The binder covered a surface on its target, a DUF3052 domain-containing protein from Actinomycetes, made of two helices, their neighboring loops and the C-terminal tail. Acidic side chains lay there beside nonpolar ones. The binder was a 91-residue helical miniprotein that faced this surface mainly with helices 3 and 4. All structures were computed, and every effect on binding was inferred from those models rather than measured.

Target sequence: MVQEFGYDDDVDERLRESIAELTGEELVDEDDDGIFDAALLWWRSDDEGDLTDALVDVLGSVEGGGAILVLTPKAGREGHVSPSDVAEAATTAGLSQTSAVSAGPDWSGTRLVTPKVNR

Starting binder sequence: SLEEEMEEILEELVRKLAEWFRENGLRERYMEELIDEVLYMFDQGKSYKEILEYAQEFLKSKGVYDSGEFAYIVAIYARKLRKIREKAEEQ

Folding the sequences together gives this model.
């Protein structure tokens, strides 16, 4: 099951639908108290707060050895977040980056892995 | 009660962090110092970034350069505390 954080009307709806289709289940709202295999975080530079703090909130909902996909607007778009800023926030949150991907025409994805610690 | 639930969560946090310290061979005095400060910073309403940056610097000064597991333990219990407080505030 995958939890979704930072949903708004600017997200890539085709990407969301593709993930839900691959898992066979709808994405779970960020207010859910459960523990998940993975999470999506849509983050823009003009979002309120700090990316590190947002990652810590997300990290707390994901199983050890799970994945977090951080989705940020691509360069040249409003709300763009540089790859180095994502990497820095991930390091402070104790996360390991495994890959960077294009997540469609408007969004960049950074894949992070949570530490393997029993919950 | 809310206070009892929060205390149970904090006790488990302390226990998990202490276990992590022992696995890394750190002196008990350093464990108590860091855990006390982290709990104090939580009580002061410090951000997770501030808390984890402090902890990372402390651990580096003691020769521990990979603190990702420490951060994850903190994140798990920070989330539990936030969720309980949010439910209480909605009452």
């Amino acid at each position: 099951m995958v939890q979704e954080f930072g949903y708004d009307d600017d997200v890539d709806e085709r990407l969301r639908e593709s993930i839900a289709e691959l898992t066979g289940e709808e994405l779970v709202d960020e207010d859910d108290d459960g523990i998940f295999d993975a999470a999506l975080l849509w983050w823009r530079s003009d979002d309120e707060g700090d990316l590190t703090d947002a990652l810590v909130d997300v990290l707390g909902s994901v199983e050890g050895g799970g994945a977090i996909l951080v989705l940020t607007p691509k360069a040249g778009r409003e709300g763009h977040v540089s790859p180095s800023d994502v990497a820095e926030a991930a390091t402070t949150a104790g996360l390991s980056q495994t890959s960077a991907v294009s997540a469609g025409p408007d969004w960049s994805g950074t894949r992070l892995v949570t530490p393997k610690v029993n919950r | 009660s809310l206070e009892e639930e929060m205390e149970e969560i904090l006790e488990e946090l302390v226990r998990k962090l202490a276990e992590w310290f022992r696995e890394n061979g750190l002196r008990e005095r350093y464990m108590e110092e860091l855990i006390d400060e982290v709990l104090y910073m939580f009580d002061q309403g410090k951000s997770y970034k501030e808390i984890l940056e402090y902890a990372q610097e402390f651990l580096k000064s003691k020769g521990v350069y990979d603190s990702g597991e420490f951060a994850y333990i903190v994140a798990i219990y920070a989330r539990k505390l936030r969720k309980i407080r949010e439910k209480a505030e909605e009452q």

Each mutant was made from the current lead, initially the starting binder, and compared with it. Changed positions below belong to the binder, and the residues they touched belong to the target.

The first mutant was p.Tyr48Phe, in helix 3. Tyr48 lay against Asp53 and Val56, and its backbone hydrogen-bonded to Asp53. The modelled interaction got weaker. Phenylalanine retained only Val56, suggesting that tyrosine's polar tip helped seat the ring beside the acidic residue.

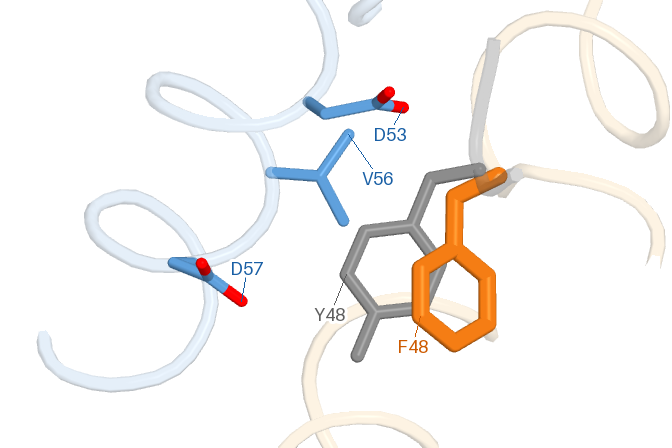
Change p.Tyr48Phe near target Asp53, Val56 and Asp57, with the old side chain gray, the new one orange and target residues blue. Throughout, dashed lines are the polar contacts of just the one model drawn; the text counts only contacts that most of the models share.

In helix 4, p.Tyr72Arg replaced a ring that rested on Leu59, Gly64, Pro115 and Val117 and hydrogen-bonded to Arg119 and the backbones of Val62 and Gly64. Predicted affinity was far lower. The mutant could not be placed reliably, probably because a flexible, charged chain was a poor substitute for a broad ring on this largely nonpolar patch.

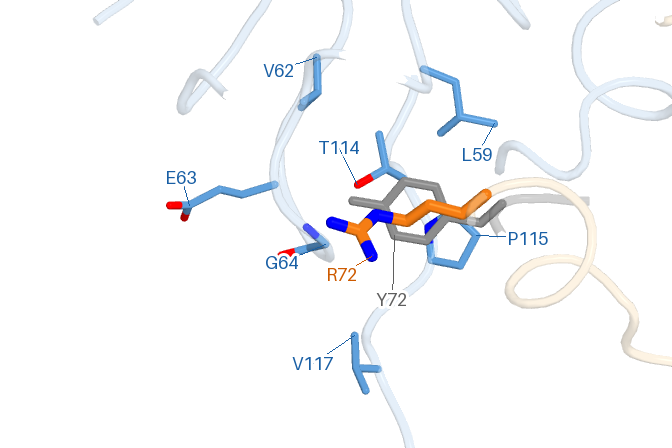
Change p.Tyr72Arg with target Leu59, Val62, Gly64, Pro115 and Val117.

Further along that helix came p.Arg79His. Arg79 touched Asp33, Gly60 and Ser61 and hydrogen-bonded to the backbones of Asp32 and Gly34, but sat near the positive Arg119. The modelled interface improved, and this mutant became the current lead. Histidine lay against Asp57 and Gly60 and hydrogen-bonded to Asp57. Elsewhere, binder Lys16 bonded to the Asn118 backbone, binder Leu52 reached Thr92, and binder Tyr72 exchanged Val62 and Gly64 for Thr114. Relief of charge repulsion and this resettling may both have helped.

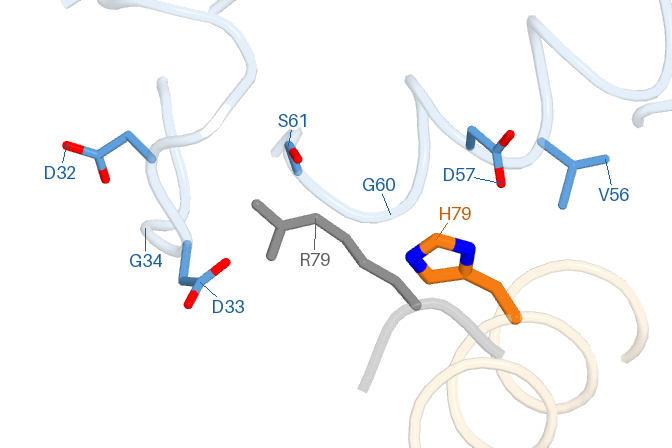
Change p.Arg79His with target Asp32, Asp33, Gly34, Asp57, Gly60 and Ser61.

The mutant p.Tyr48Leu + p.Glu53Lys + p.Ala71Ile altered the tyrosine on Asp53 and Val56, a glutamate grazing Thr92, and an alanine skimming Thr92, Ala93 and Gly94. It came out far behind in the prediction. Lysine formed a salt bridge with Glu88 and met Thr92, and isoleucine reached Gly94, but leucine lost Asp53 and binder His79 lost its bond to Asp57. The tyrosine was a plausible cause, though the changes were not separated.

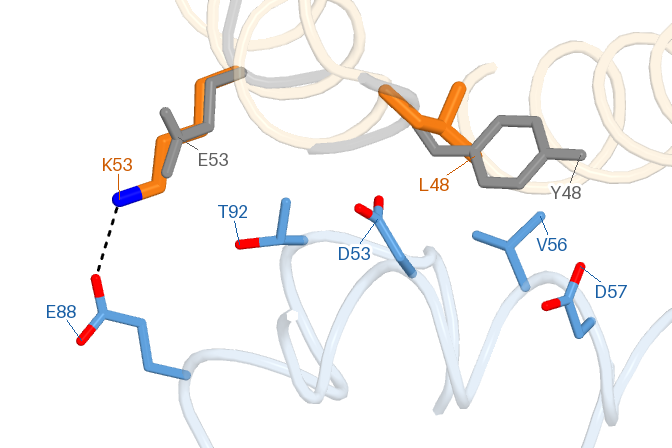
Changes p.Tyr48Leu + p.Glu53Lys with target Asp53, Val56, Glu88 and Thr92.

Next, p.Lys49Gln changed a helix 3 lysine that formed a salt bridge with Asp50, leaned on Thr52 and bonded to Asp53 through its backbone. This mutant was predicted to bind more weakly. Glutamine still touched all of these residues but could not pair with Asp50 by charge, which likely explained the decline.

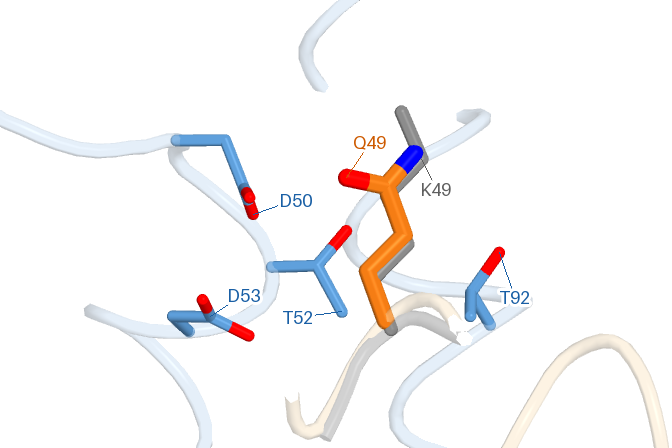
Change p.Lys49Gln with target Asp50, Thr52 and Asp53.

The change p.Tyr48Phe was then made in the His79 background, where the tyrosine still lay on Asp53 and Val56. The modelled interface deteriorated sharply. Phenylalanine kept Val56 and the backbone bond but no longer rested against Asp53. New contacts from binder Ile73 to Val117 and binder Arg82 to Asp57 did not compensate. The hydroxyl again appeared to matter, although it had no identified hydrogen bond of its own.

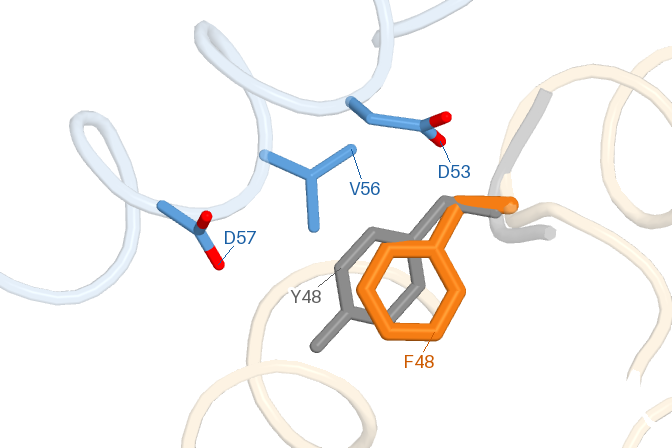
Change p.Tyr48Phe with target Asp53, Val56 and Asp57.

The combination p.Lys49Thr + p.Gln56His + p.His79Lys replaced the partner of Asp50, a helix 3 glutamine bonded to the Thr92 backbone, and the histidine on Asp57 and Gly60. The modelled interaction became much weaker. Threonine hydrogen-bonded to Asp50 and Asp53, His56 preserved the Thr92 bond, and Lys79 bonded to Ser61 and the Asp57 backbone. However, the Asp50 salt bridge was gone, binder Ile76 left Leu59, and position 79 was positive again. Any of these could have contributed.

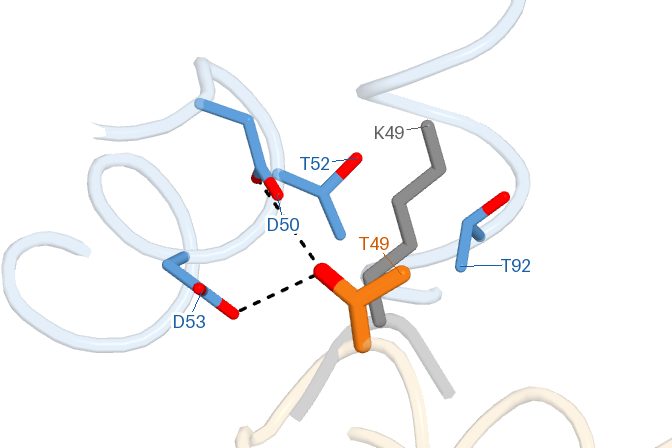
Change p.Lys49Thr with target Asp50, Thr52 and Asp53.

With p.Tyr72Leu, an aliphatic side chain replaced the ring, which by then covered Leu59, Thr114, Pro115 and Val117. Predicted affinity fell steeply, and no dependable binding arrangement emerged. Since both leucine and arginine had fared badly here, the patch probably needed tyrosine's size and flat shape as well as its nonpolar surface.

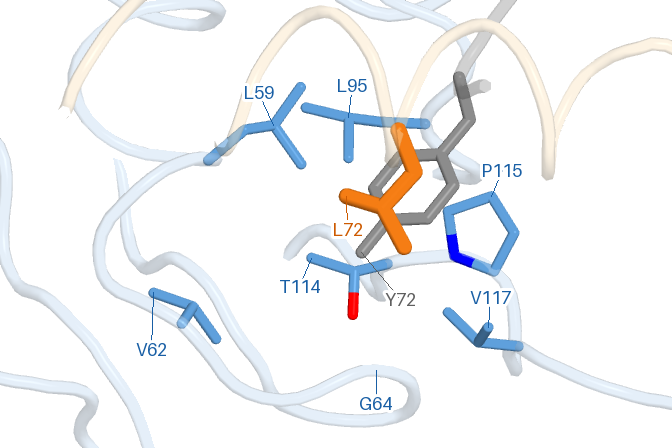
Change p.Tyr72Leu with target Leu59, Thr114, Pro115 and Val117.

A turn away, p.Ala75Ser added a hydroxyl to a small residue nestled against Val56 and Leu59. The prediction was essentially unchanged, and the current lead stayed. Serine kept those neighbors and hydrogen-bonded to the Ala93 backbone, a gain perhaps offset by the cost of burying a polar group.

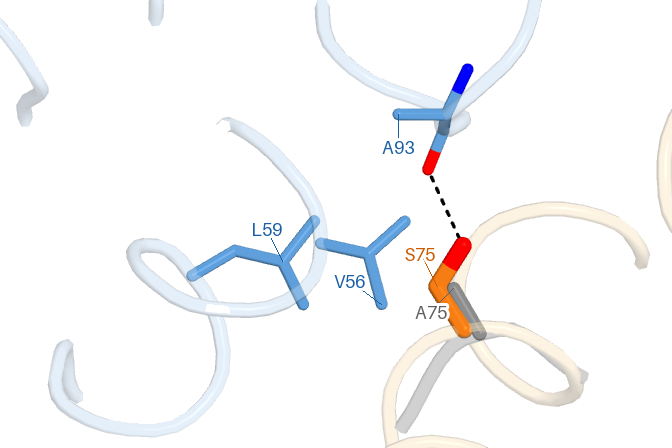
Change p.Ala75Ser with target Val56, Leu59 and Ala93.

In helix 3, p.Leu52Met exchanged the leucine resting on Thr92. The mutant was predicted to bind far more weakly. Methionine still touched Thr92, while binder His79 and Arg82 gained polar contacts with Asp57, so the contacts did not explain the loss. Leucine's more compact, branched shape may have mattered.

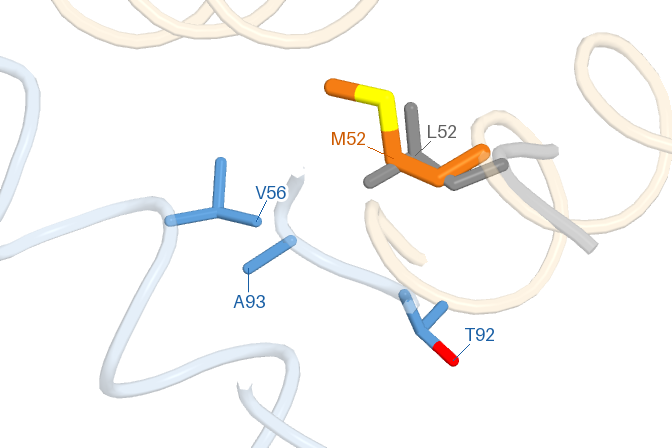
Change p.Leu52Met with target Val56, Thr92 and Ala93.

The change p.Glu8Arg reversed a charge in helix 1, at a position without a lasting target contact. Predicted affinity stayed about level, and the change was not kept. Arginine found no steady partner either, consistent with a site outside the interface.

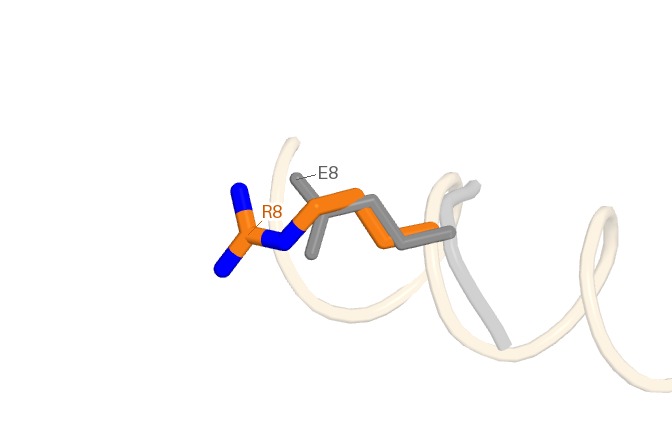
Change p.Glu8Arg, with no target residue close enough to be drawn.

In p.Glu12Trp + p.Lys49Ser + p.Glu69Trp, the old residues were a helix 1 glutamate brushing Arg119, the lysine paired with Asp50, and a helix 4 glutamate lying on Val117. The modelled interface deteriorated greatly, leaving the binder's position uncertain. Loss of the salt bridge or crowding of the target's tail by tryptophans could have been responsible.

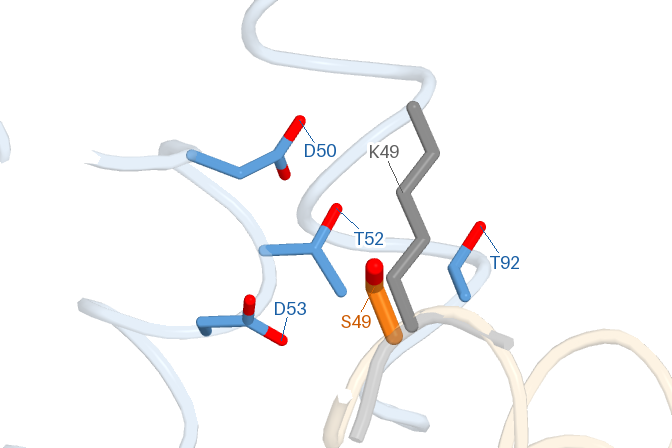
Change p.Lys49Ser, overlaid on the earlier design's pose, with target Asp50, Thr52 and Asp53.

The mutant p.Gln56Glu + p.Gly68Thr + p.Tyr72Lys changed the glutamine bonded to the Thr92 backbone, a helix 4 glycine just reaching Gly94, and the ring spanning Leu59 to Val117. It finished far behind in the prediction, with no trustworthy complex. Given the earlier single changes, removing Tyr72 may have been enough, so little could be learned about the other two.

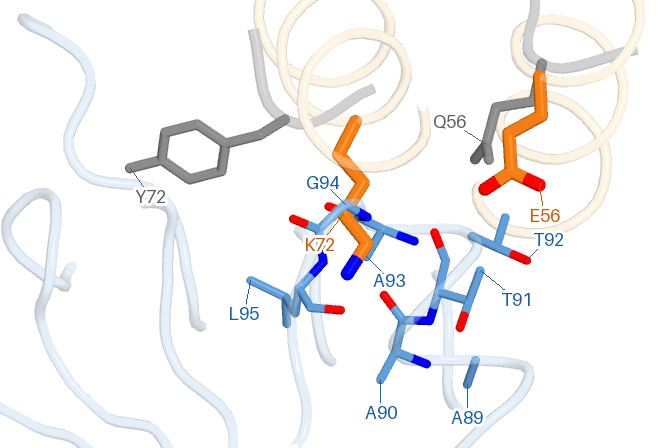
Changes p.Gln56Glu + p.Tyr72Lys, overlaid on the earlier design's pose, with target Thr91, Thr92, Ala93 and Gly94.

Within helix 4, p.Gly68Asn + p.Ile76Leu + p.His79Met replaced the glycine near Gly94, an isoleucine on Leu59, and the histidine bonded to Asp57. The modelled interaction was about as strong as before, and the current lead remained. Asparagine settled on Gly94, and leucine spanned Leu59 and Arg119. Methionine lay on Val56 and Gly60 without the Asp57 bond, and binder Ala75 lost Leu59. The gains and losses may have cancelled.

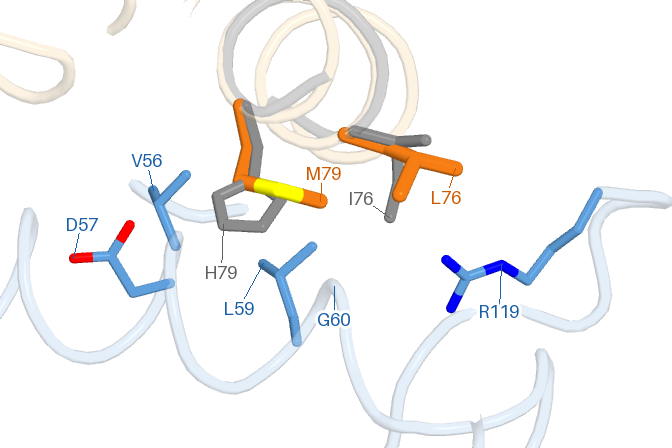
Changes p.Ile76Leu + p.His79Met with target Val56, Asp57, Leu59, Gly60 and Arg119.

The change p.Ala71Leu enlarged the helix 4 alanine that skimmed Thr92, Ala93 and Gly94. Predicted affinity was higher, making this the current lead. Leucine touched those residues and Thr91 only lightly. Binder His79 gained Val56 but lost its Asp57 bond, and binder Gln56 lost its Thr92 bond. These contacts did not account for the gain, though leucine may have filled space at the interface edge.

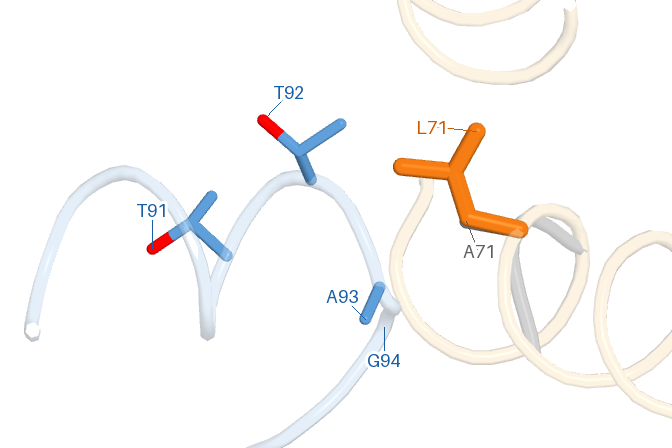
Change p.Ala71Leu with target Thr91, Thr92, Ala93 and Gly94.

The mutant p.Ser47Lys + p.Glu53Tyr + p.Gln56Leu altered peripheral residues: a loop serine grazing Asp53, the glutamate near Thr92, and the glutamine now only brushing Thr91 and Thr92. The modelled interaction got weaker. Tyrosine rested on Thr92, while lysine and leucine stayed marginal. No clear cause showed in the contacts, although this exposed rim may have suited polar side chains better.

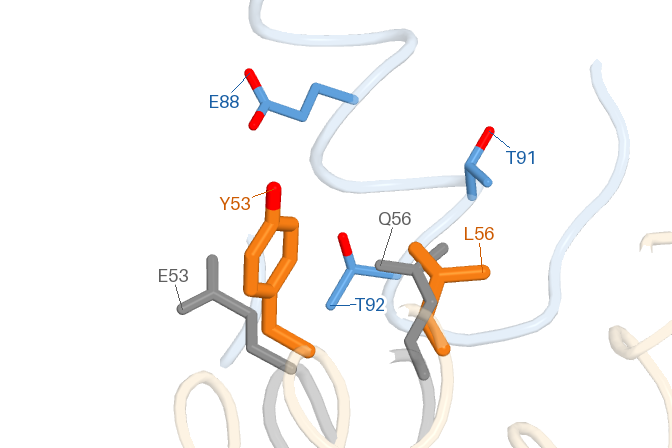
Changes p.Glu53Tyr + p.Gln56Leu with target Glu88, Thr91 and Thr92.

Along helix 3, p.Tyr48Lys + p.Leu52His + p.Gln56His replaced the tyrosine on Asp53 and Val56, the leucine on Thr92, and the glutamine beside it. Binding was predicted to be much weaker, and the model found no convincing placement. Positions 48 and 52 had each been sensitive alone, so losing both residues probably undermined this side of the interface.

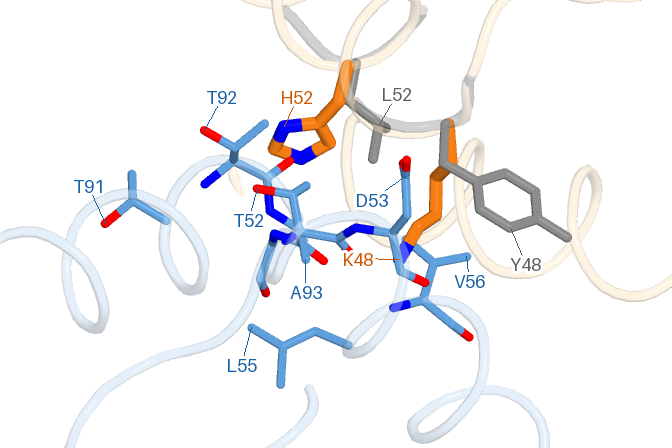
Changes p.Tyr48Lys + p.Leu52His, overlaid on the earlier design's pose, with target Asp53, Val56 and Thr92.

With p.Lys49Ile, a branched nonpolar residue replaced the lysine that engaged Asp50, Thr52 and Asp53. Predicted affinity dropped a long way. Isoleucine held only Thr52, and binder Tyr48 also lost its backbone bond to Asp53. New bonds from binder Tyr48 and His79 to Asp57, and from binder Lys83 to Asp33, did not make up for it. As with glutamine, the missing positive charge was a likely cause.

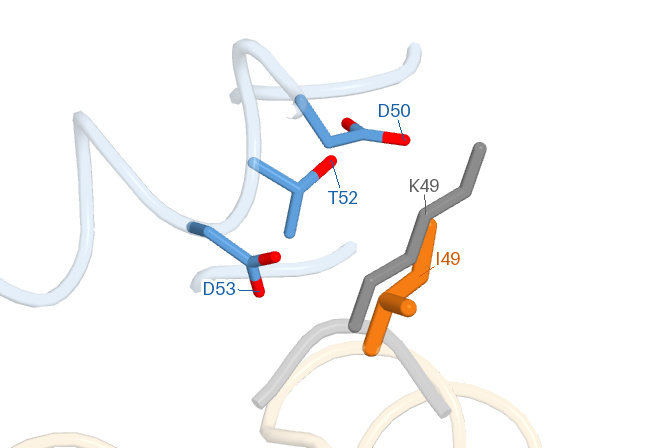
Change p.Lys49Ile with target Asp50, Thr52 and Asp53.

The mutant p.Leu10Lys + p.Gly68Asn + p.Ile76Leu changed a helix 1 leucine with no steady target partner, the glycine near Gly94 and Pro115, and the isoleucine on Leu59. It came out ahead in the prediction and became the current lead. Asparagine rested on Gly94, leucine reached Arg119 as well as Leu59, and lysine made no lasting contact. The added packing may have helped, but it had brought no net gain alongside p.His79Met before Leu71 was present, and no single change could be credited.

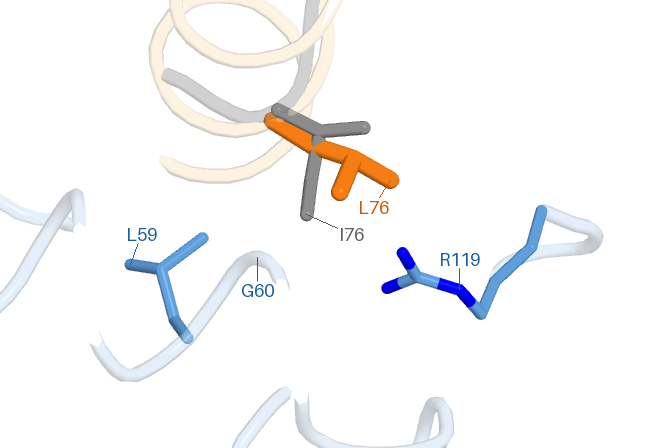
Change p.Ile76Leu with target Leu59, Gly60 and Arg119.

That mutant was the best design overall, carrying p.Leu10Lys + p.Gly68Asn + p.Ala71Leu + p.Ile76Leu + p.Arg79His. Its interface was modelled with confidence, and it was predicted to bind far more tightly than the starting binder.

Final binder sequence: SLEEEMEEIKEELVRKLAEWFRENGLRERYMEELIDEVLYMFDQGKSYKEILEYAQEFLKSKGVYDSNEFLYIVALYAHKLRKIREKAEEQ

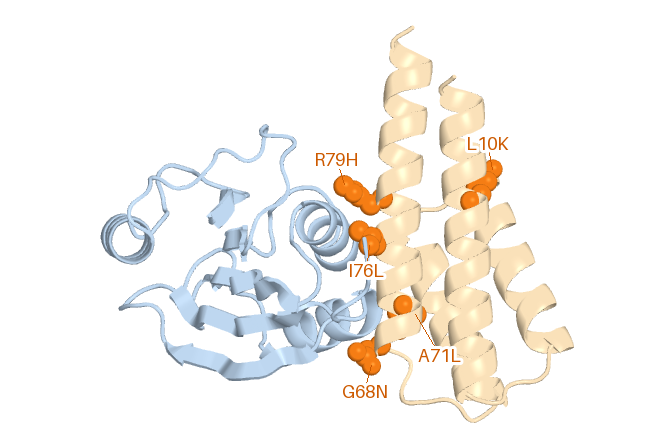
The whole final complex, with the target pale blue, the binder pale orange and side chains that differ from the start as orange spheres.

The predictions favored a binder anchored in two places. On helix 3, they preferred tyrosine at 48 against target Asp53 and Val56, positively charged lysine at 49 for target Asp50, and leucine at 52 on target Thr92. On helix 4, they preferred tyrosine at 72 across target Leu59, Thr114, Pro115 and Val117. Around that ring, leucine beat alanine at 71, alanine and serine both fitted at 75, and histidine beat arginine at 79 beside target Asp57 and Gly60. Asn68 and Leu76 were supported only in combination. The models argued against replacing either tyrosine, even conservatively, removing the charge at 49, or using methionine at 52, and extra polar contacts elsewhere did not rescue those changes.